A binder for this site on an FCD domain-containing protein from Paraburkholderia faces a mixed chemical problem. It has to cover exposed nonpolar side chains while offering partners to the charged groups and backbone atoms around them, which are costly to strip of water.

Target sequence: MQKIAGINKKALGHQAADWIRNAIAAGSLAPGTRLTEIGLAEQIGLSRSTVRSAMERLSGEGLLVQHPYSGWEVMSLTTKDAEDLYALRSTLEALAARLAAEHLDDSGRDALQTSLATLHAAVASGDREAIAQADLDVHTLIVELSGNTRLGNHYAQVADLARVYIRWTNTMHAGSLERMLSDHSELVARIIARDASAAEQLAFEHVSRSGKLLVQAMNGAPEFSINYD

The starting design, a three-helix minibinder: MSEAEKKMRELFREIVEEAKGADGNKDVLYDLLQGLFQKFDEILDELLASGSSDDDDEEVTPSLFRLFFAARRYLRDRIDR

Here is the predicted structure of the unmutated complex.
């Protein structure tokens, strides 16, 4: 009775948090925009208390920001936040790639090959949302294959924040998708070959380059003069 | 000027005009911010669907992002006032 009700409420809270997380990642809840408990409860079809609990959880994870008088906002990275996120991401993913190469078994190899095939299919589809998800899924799988549980726990929050911006880095420059595919293919090949040092270096360089491009775009000024009051 | 750049410049112009008309109304400003992200994603989707051209590759895409982030800064500054 009480135990059963608590289990149901906990499951609904996780479902609400997943719904919101996916909406943020897909861009339907854009960074820096305002959210209300009432509005989200209506959209999701769950109680306000369940949605508030999910929002508090997401705030603790860094995806939402609660303001006492402004309510809830989707986390939006400053330039400094992006620099810090990608520095942390590059080091965690480099370690994950090294460990994955050191610990790889047959089932892990098959999973990596499948994830890469899924990424190629997503690129062929031209669906930017699917591409961004498949891109992140390769990195997440490498972290899982590292076998380091503490790394995985910390990476989950990093990945959630990065997901928001990966959609853009895949299209930031000409040939970005081709370079992204090439980078992932080479990284996976080095992990499969058990070349831990090369895997570590490639993961670090790929993530660092993506972060630099994002930060450069965030700091850039328009090339033309815009007269505004 | 590419079609994507024309669309992004128009979006930027619309954002500034509507933000001025909002006169500090945060409800309108937050709606504009959400719309900016959605319309920017549409521009990028169309750009990807049209494929790359040599004269668009390195200059057009970075210019689009600079305009997008400038619009985001403009809206954010007014929201935070």
């Amino acid at each position: 009775m009480q135990k059963i009700a608590g289990i149901n409420k906990k499951a609904l809270g996780h479902q609400a948090a997943d719904w919101i997380r996916n909406a943020i990642a897909a861009g339907s809840l854009a960074p820096g925009t305002r959210l209300t408990e009432i509005g989200l409860a209506e959209q999701i079809g769950l109680s306000r208390s369940t949605v508030r609990s999910a929002m508090e959880r997401l705030s603790g994870e860094g995806l939402l920001v609660q303001h006492p008088y402004s309510g809830w906002e989707v986390m939006s990275l400053t330039t400094k936040d992006a620099e810090d996120l990608y520095a942390l991401r590059s080091t965690l993913e480099a370690l994950a790639a090294r460990l994955a190469a050191e610990h790889l078994d047959d089932s892990g190899r098959d999973a990596l090959q499948t994830s890469l095939a899924t990424l190629h299919a997503a690129v062929a589809s031209g669906d930017r949302e699917a591409i961004a998800q498949a891109d992140l899924d390769v990195h997440t799988l490498i972290v899982e294959l590292s076998g380091n549980t503490r790394l995985g726990n910390h990476y989950a929050q990093v990945a959630d924040l990065a997901r928001v911006y990966i959609r853009w880095t895949n299209t930031m420059h000409a040939g970005s998708l081709e370079r992204m595919l090439s980078d992932h293919s080479e990284l996976v090949a080095r992990i499969i070959a058990r070349d831990a040092s090369a895997a570590e270096q490639l993961a670090f360089e790929h993530v660092s380059r993506s972060g630099k491009l994002l930060v450069q775009a965030m700091n850039g000024a328009p090339e033309f003069s815009i007269n505004y009051d | 000027m590419s079609e994507a750049e024309k669309k992004m410049r128009e979006l930027f112009r619309e954002i500034v005009e509507e933000a001025k008309g909002a006169d500090g109304n945060k409800d309108v400003l937050y709606d504009l911010l959400q719309g900016l992200f959605q319309k920017f994603d549409e521009i990028l989707d169309e750009l990807l669907a049209s494929g790359s051209s040599d004269d668009d590759d390195e200059e057009v895409t970075p210019s689009l992002f600079r305009l997008f982030f400038a619009a985001r800064r403009y809206l954010r500054d007014r929201i935070d006032r």

Every structure and outcome here is a computed prediction, and none comes from an assay. Substitutions are always in the binder, and each round is compared with the baseline, the best design so far.

## Round 1

Q: What happens with Lys26Arg, Gln34Arg, Phe37Val and Phe65Tyr?

A: The set is computed to be strongly unfavorable, and no reliable pose emerges. In the baseline, Phe37 and Phe65 both lie against target Trp168, and Gln34 hydrogen-bonds to the target backbone. Shrinking one ring and adding a hydroxyl to the other may spoil that nonpolar fit, though no single substitution can be blamed.

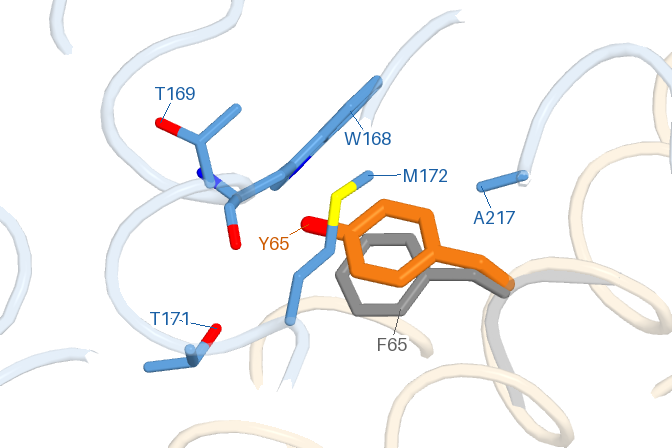
Phe65Tyr overlaid on the baseline pose near target Trp168 and Met172, with the old side chain gray, the new one orange and target residues blue. Each close-up shows one of several predicted models, with close polar atoms joined by dashes; the text counts only contacts that most of the models share.

## Round 2

Q: How do Gln34His, Leu48Asp and Arg76Gly fare?

A: They are computed to be highly unfavorable, leaving the binder's placement uncertain. Aspartate puts a charge where Leu48 touches target Leu177. Glycine cannot reproduce Arg76's salt bridge to target Glu73 or its hydrogen bond to the backbone of target Gly32. Either change could contribute.

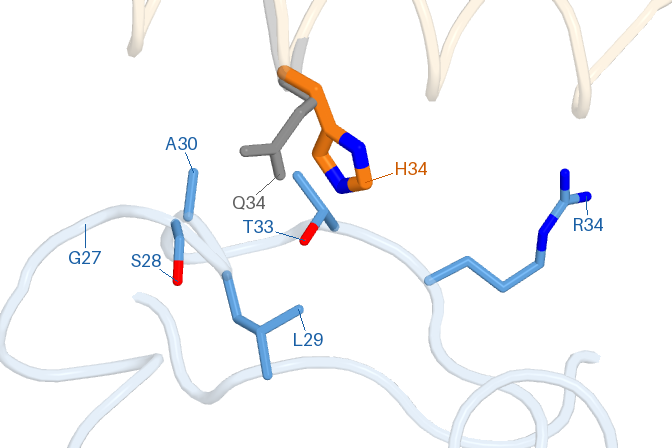
Gln34His overlaid on the baseline pose beside target Ser28, Ala30 and Thr33.

## Round 3

Q: What comes of Phe37Tyr, Asp45Glu and Phe69Met?

A: The combination is computed to be unfavorable by a wide margin. Tyr37 keeps the old ring's partners, but Glu45, despite its unchanged charge, loses the salt bridge to target Arg128. Met69 holds only target Met218, where phenylalanine also reaches target Trp168, Leu214 and Ala217. Side-chain length and shape appear to matter even within a chemical class.

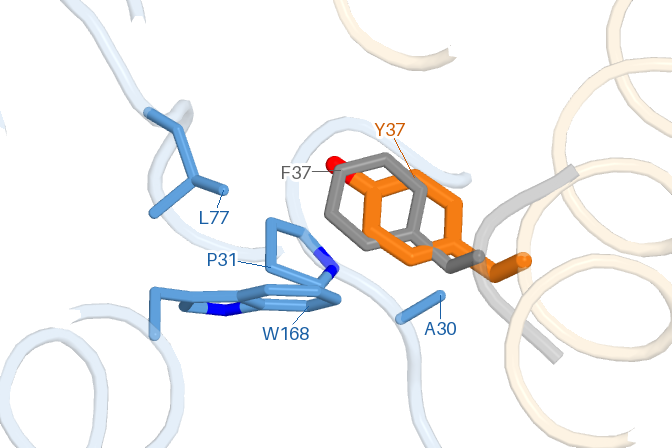
Phe37Tyr among target Ala30, Pro31, Leu77 and Trp168.

## Round 4

Q: What about Phe12Met, Phe37Leu, Asp45Asn and Phe65Met?

A: This variant is computed to be very unfavorable and has no trustworthy pose. It removes the rings resting on target Tyr228 and Trp168 and neutralizes a partner of target Arg128. Methionine and leucine remain nonpolar, but may fit these surfaces less well than flat rings.

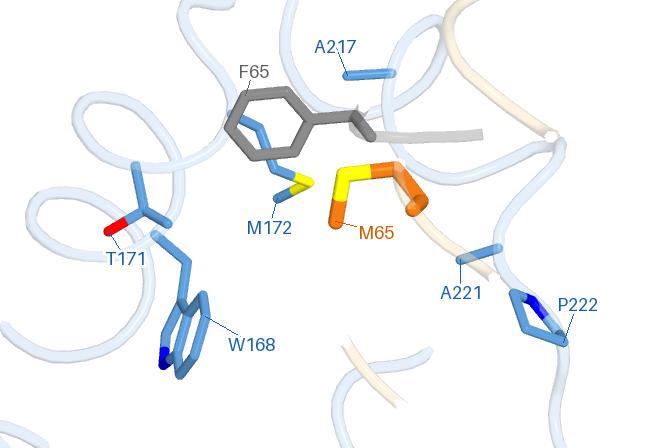
Phe65Met near target Trp168, Met172 and Ala217.

## Round 5

Q: Where do Lys20Asn, Asp27Gly, Phe37Tyr and Phe65Ile lead?

A: The result is computed to be unfavorable. Tyr37 again preserves its contacts, while Ile65 trades target Trp168 for Thr171 and Ala217, keeping Met172. Asn20 and Gly27 give up salt bridges to target Asp229 and Arg34, respectively. Those lost charge pairs, along with glycine's poor helix propensity, may outweigh the added packing.

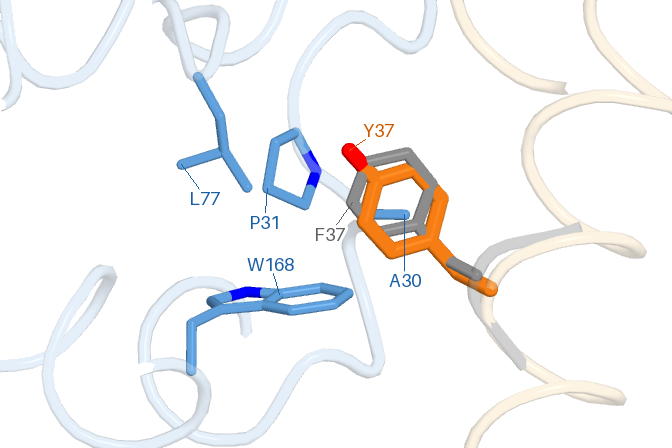
Phe37Tyr with target Ala30, Pro31, Leu77 and Trp168.

## Round 6

Q: What is the effect of Arg9Lys, Leu44Glu and Glu59Leu?

A: A strongly unfavorable effect is computed, with no dependable pose. Arg9 only grazes the target and Glu59 has no lasting contact, whereas Leu44 rests on target Arg128. Glutamate might seem a natural partner for arginine, but here it would crowd the binder's acidic Asp41 and Asp45 and remove nonpolar cover.

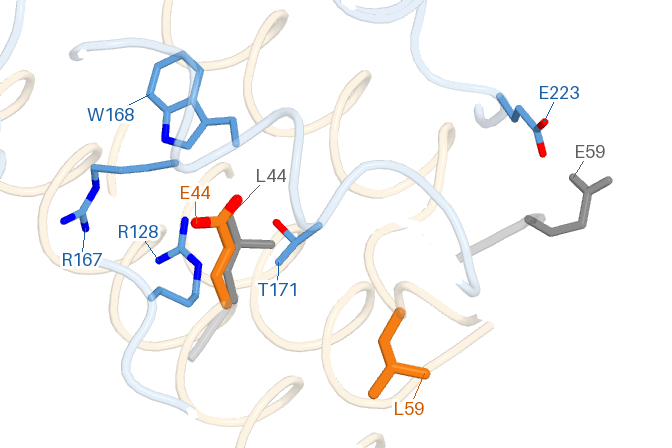
Leu44Glu and Glu59Leu overlaid on the baseline pose, with target Arg128, Arg167 and Glu223.

## Round 7

Q: How does the design respond to Gln34Ile, Asp41Gln, Asp57Val and Arg72Val?

A: The changes are computed to be heavily unfavorable, and the pose is unresolved. Asp41 pairs with target Arg128 and Arg167, salt bridges that neutral glutamine cannot make. Ile34 and Val72 also lack hydrogen-bonding side chains, so the possible causes cannot be separated.

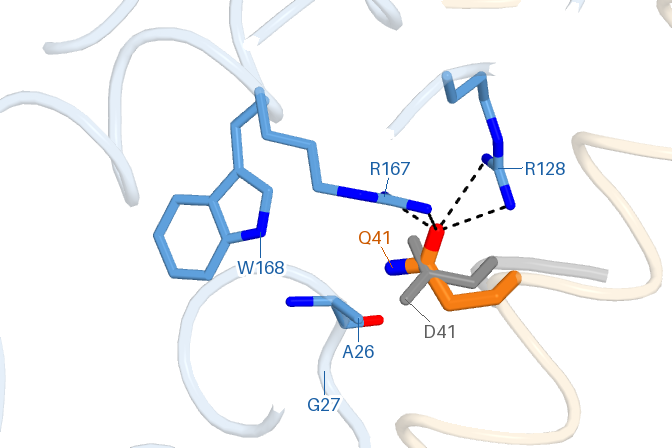
Asp41Gln near target Arg128, Arg167 and Trp168.

## Round 8

Q: What do Leu44Ala, Leu48Lys and Phe65Trp do?

A: They are computed to be far less favorable than the baseline, yielding no credible pose. Both leucines lie against target Arg128. Alanine covers less of it, and lysine brings a like charge close. Tryptophan may also be too bulky beside target Trp168 and Met172.

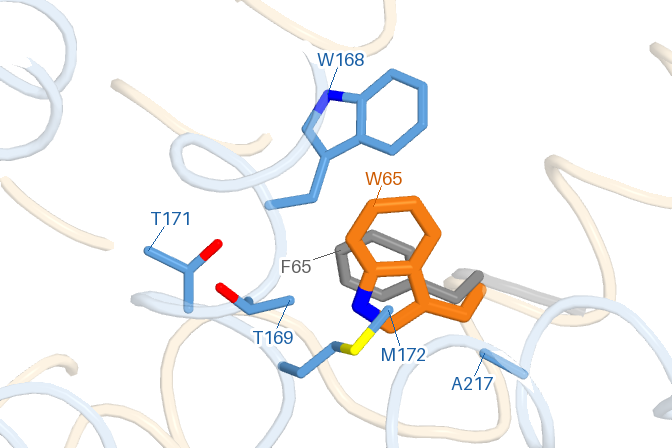
Phe65Trp overlaid on the baseline pose near target Trp168, Thr169 and Met172.

## Round 9

Q: How do Gln34Leu, Phe69Met and Ala70Leu turn out?

A: The trio is computed to be sharply unfavorable, with no settled placement. Leu34 cannot make glutamine's side-chain hydrogen bonds, and Met69 already showed reduced packing in round 3. Ala70 sits against target Pro222, where a leucine may lack room.

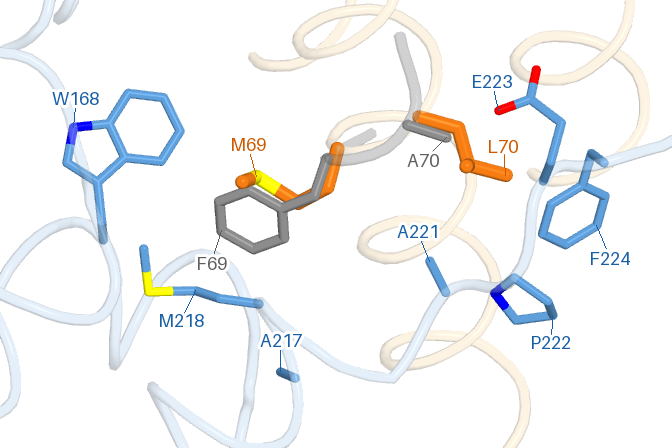
Phe69Met and Ala70Leu near target Trp168, Met218 and Pro222.

## Round 10

Q: What follows from Leu48Ile, Glu58Met and Arg66Asp?

A: The outcome is computed to be very unfavorable, and the pose is unreliable. Arg66 lies along target Gly220 and Ala221, which a short, oppositely charged aspartate may cover poorly. Isoleucine branches closer to the backbone than leucine, possibly altering the fit at target Leu177. Glu58 has little contact to lose.

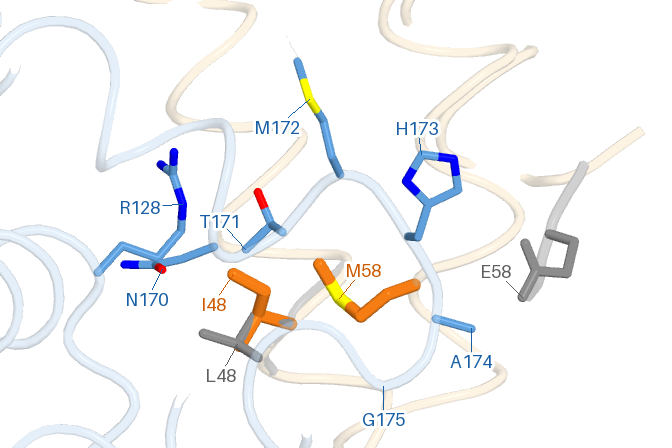
Leu48Ile and Glu58Met overlaid on the baseline pose near target Arg128, His173 and Ala174.

## Round 11

Q: What happens with Leu33Ile, Asp57Val and Arg76Leu?

A: Together they are computed to be strongly unfavorable. Val57 gains packing on target Ala174 and Gly175, but Ile33 slips off target Gly32 and Thr33. Leu76 loses arginine's bonds to target Gly32 and Glu73, and the binder's Tyr30 also lets go of that glutamate. These neighboring contacts seem to support one another.

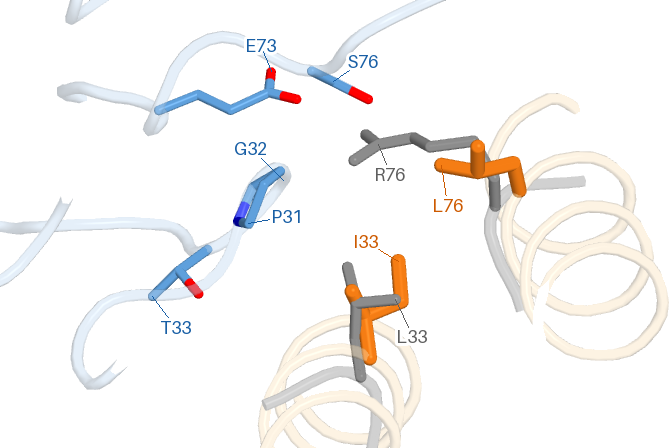
Leu33Ile and Arg76Leu near target Gly32, Thr33 and Glu73.

## Round 12

Q: How do Gln34Leu, Asp41Met and Arg66Ser compare with the baseline?

A: They are computed to be much less favorable, and no convincing pose appears. Methionine removes the negative charge facing target Arg128 and Arg167, echoing round 7. Leucine again drops Gln34's polar group, and serine offers little surface to target Gly220 and Ala221. Any of these could matter.

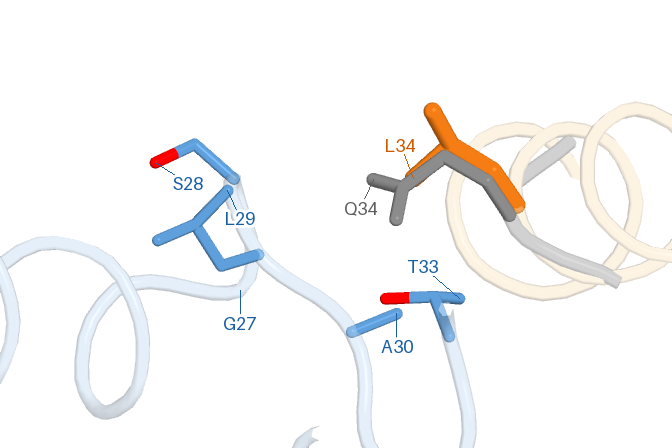
Gln34Leu overlaid on the baseline pose beside target Ser28, Ala30 and Thr33.

## Round 13

Q: What comes of Thr61Ala, Leu67Met and Arg72Phe?

A: The set is computed to be favorable and becomes the baseline. Phe72 replaces hydrogen bonds to target Ser76 and the Leu77 backbone with packing on Leu77, which the binder's Phe37 now also reaches. Ala61 and Met67 narrow their contacts to target Met172 and Phe224, respectively, and the binder's Tyr74 meets target Tyr228. Better burial of target Leu77 is a plausible explanation, though no substitution is tested alone.

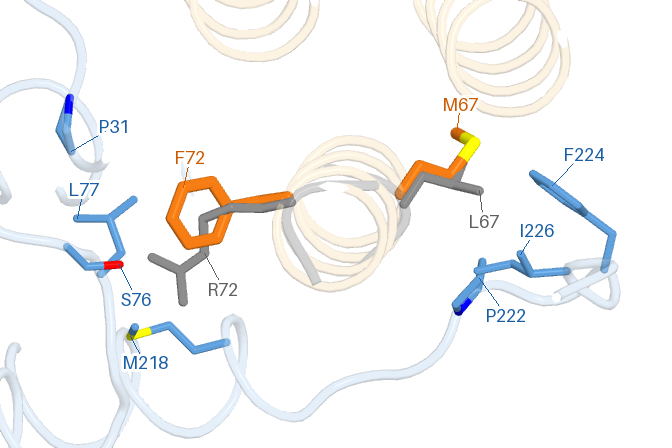
Arg72Phe and Leu67Met with target Ser76, Leu77 and Phe224.

## Round 14

Q: What about Gln34Asn, Glu58Arg, Tyr74Met and Arg76Tyr?

A: Against the new baseline, they are computed to be highly unfavorable, without a reliable pose. Tyr76 cannot form a salt bridge with target Glu73, and Met74 removes a ring from target Tyr228. The shorter Asn34 may fall short of the target backbone, while Arg58 reverses a charge beside target Ala174.

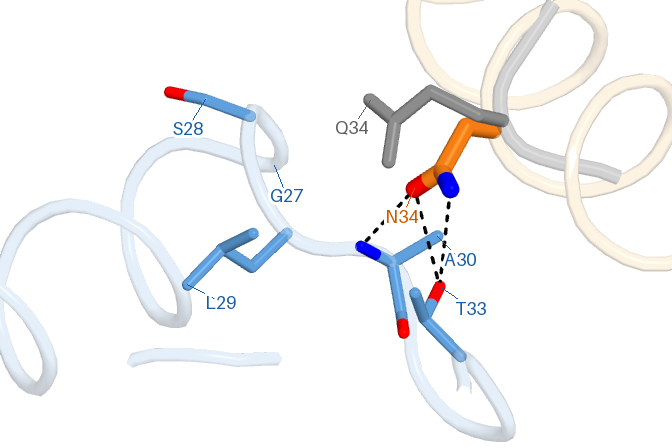
Gln34Asn near target Ser28, Ala30 and Thr33.

## Round 15

Q: Where do Asp57Ala, Phe65His, Arg73Phe and Asp77Glu lead?

A: This combination is computed to be favorable, and it is carried forward as the baseline. His65 hydrogen-bonds to the backbone of target Trp168 and packs on target Thr169 and Met172, so a compact polar ring may suit this spot. Phe73 exchanges backbone hydrogen bonds for packing on target Met218 and Ala221. Ala57 only brushes the target, and Glu77 makes no lasting contact.

The credit cannot be divided among them. Notably, the gain comes even though the binder's Gln34 loses its hydrogen bonds to the target backbone.

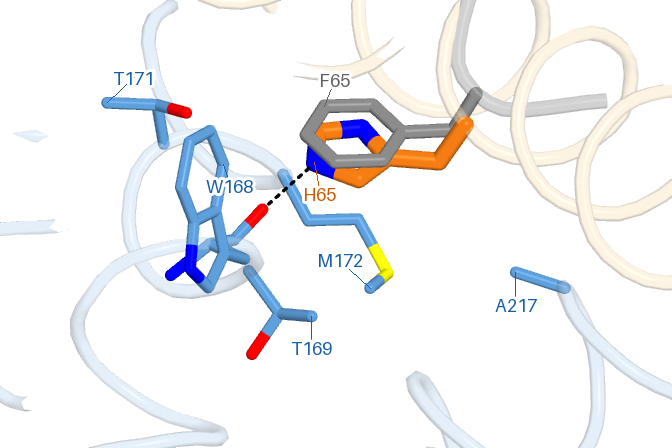
Phe65His among target Trp168, Thr169 and Met172.

## Round 16

Q: What is the effect of Leu48Glu, Ala61Ile and Arg66Gln?

A: The variant is computed to be strongly unfavorable. Glu48 gains a salt bridge to target Arg128 but gives up leucine's packing there and on target Leu177. Gln66 retains only glancing contact, and Ile61 finds no steady partner. The binder shifts, and His65 loses its hydrogen bond. The new charge pair apparently cannot repay these losses.

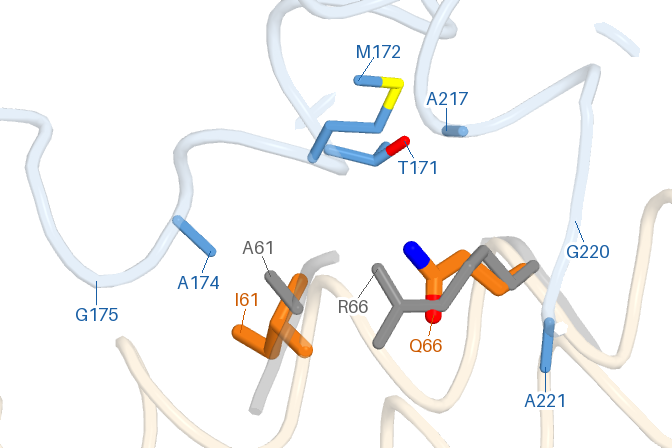
Arg66Gln and Ala61Ile near target Thr171, Ala217 and Gly220.

## Round 17

Q: How do Val16Tyr, Tyr30His, Leu44Ile and Leu47Asn fare?

A: They are computed to be unfavorable by a large margin. His30 hydrogen-bonds to target Arg34 and Glu73, but loses tyrosine's packing on target Thr33 and Glu73. Tyr16 contacts target Phe224 instead of Tyr228, Ile44 adds target Thr171, and Asn47 stays clear of the target. His65 again loses its hydrogen bond, which may contribute, though the contacts do not show why it breaks.

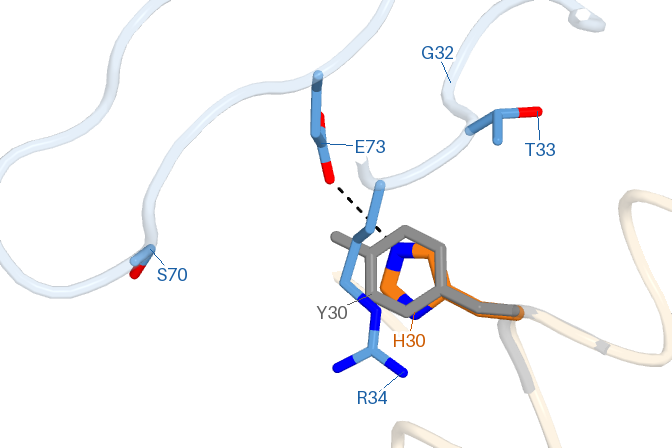
Tyr30His near target Thr33, Arg34 and Glu73.

## What the target wants

The best design comes from round 15. It carries Asp57Ala, Thr61Ala, Phe65His, Leu67Met, Arg72Phe, Arg73Phe and Asp77Glu, is computed to be more favorable than the start, and has a confidently predicted interface.

Final sequence: MSEAEKKMRELFREIVEEAKGADGNKDVLYDLLQGLFQKFDEILDELLASGSSDDDAEEVAPSLHRMFFAAFFYLRERIDR

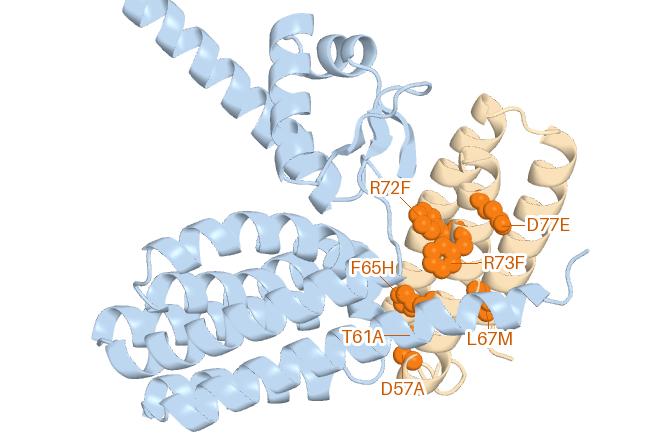
The whole final complex, with the target pale blue, the binder pale orange and side chains that differ from the start as orange spheres.

The predictions favor an aromatic center, with binder Phe37 on target Pro31 and Trp168, Phe69 and Phe72 on target Leu77, and Phe69 and Phe73 on target Met218. Binder position 65 appears to suit a small ring that can hydrogen-bond to the target backbone. Binder Phe12, Val16, Met67 and Ala70 supply nonpolar cover around target Phe224 and Tyr228, while the long Arg66 lies along target Ala217 and Gly220.

Around this center, the predictions favor matched charges. Binder Asp41 and Asp45 meet target Arg128, with Asp41 also reaching target Arg167 and leucines 44 and 48 packing alongside. Binder Asp27 pairs with target Arg34. Binder Arg76 and Tyr30 hold target Glu73, next to Leu33 on target Gly32 and Thr33.

The predictions argue against removing those charges, putting charges in place of leucines 44 and 48, or trading the central phenylalanines for non-aromatic side chains. Every set that changes binder Gln34 also does poorly, although its final contacts do not explain why. Since substitutions always come in groups, these preferences remain inferences about individual positions.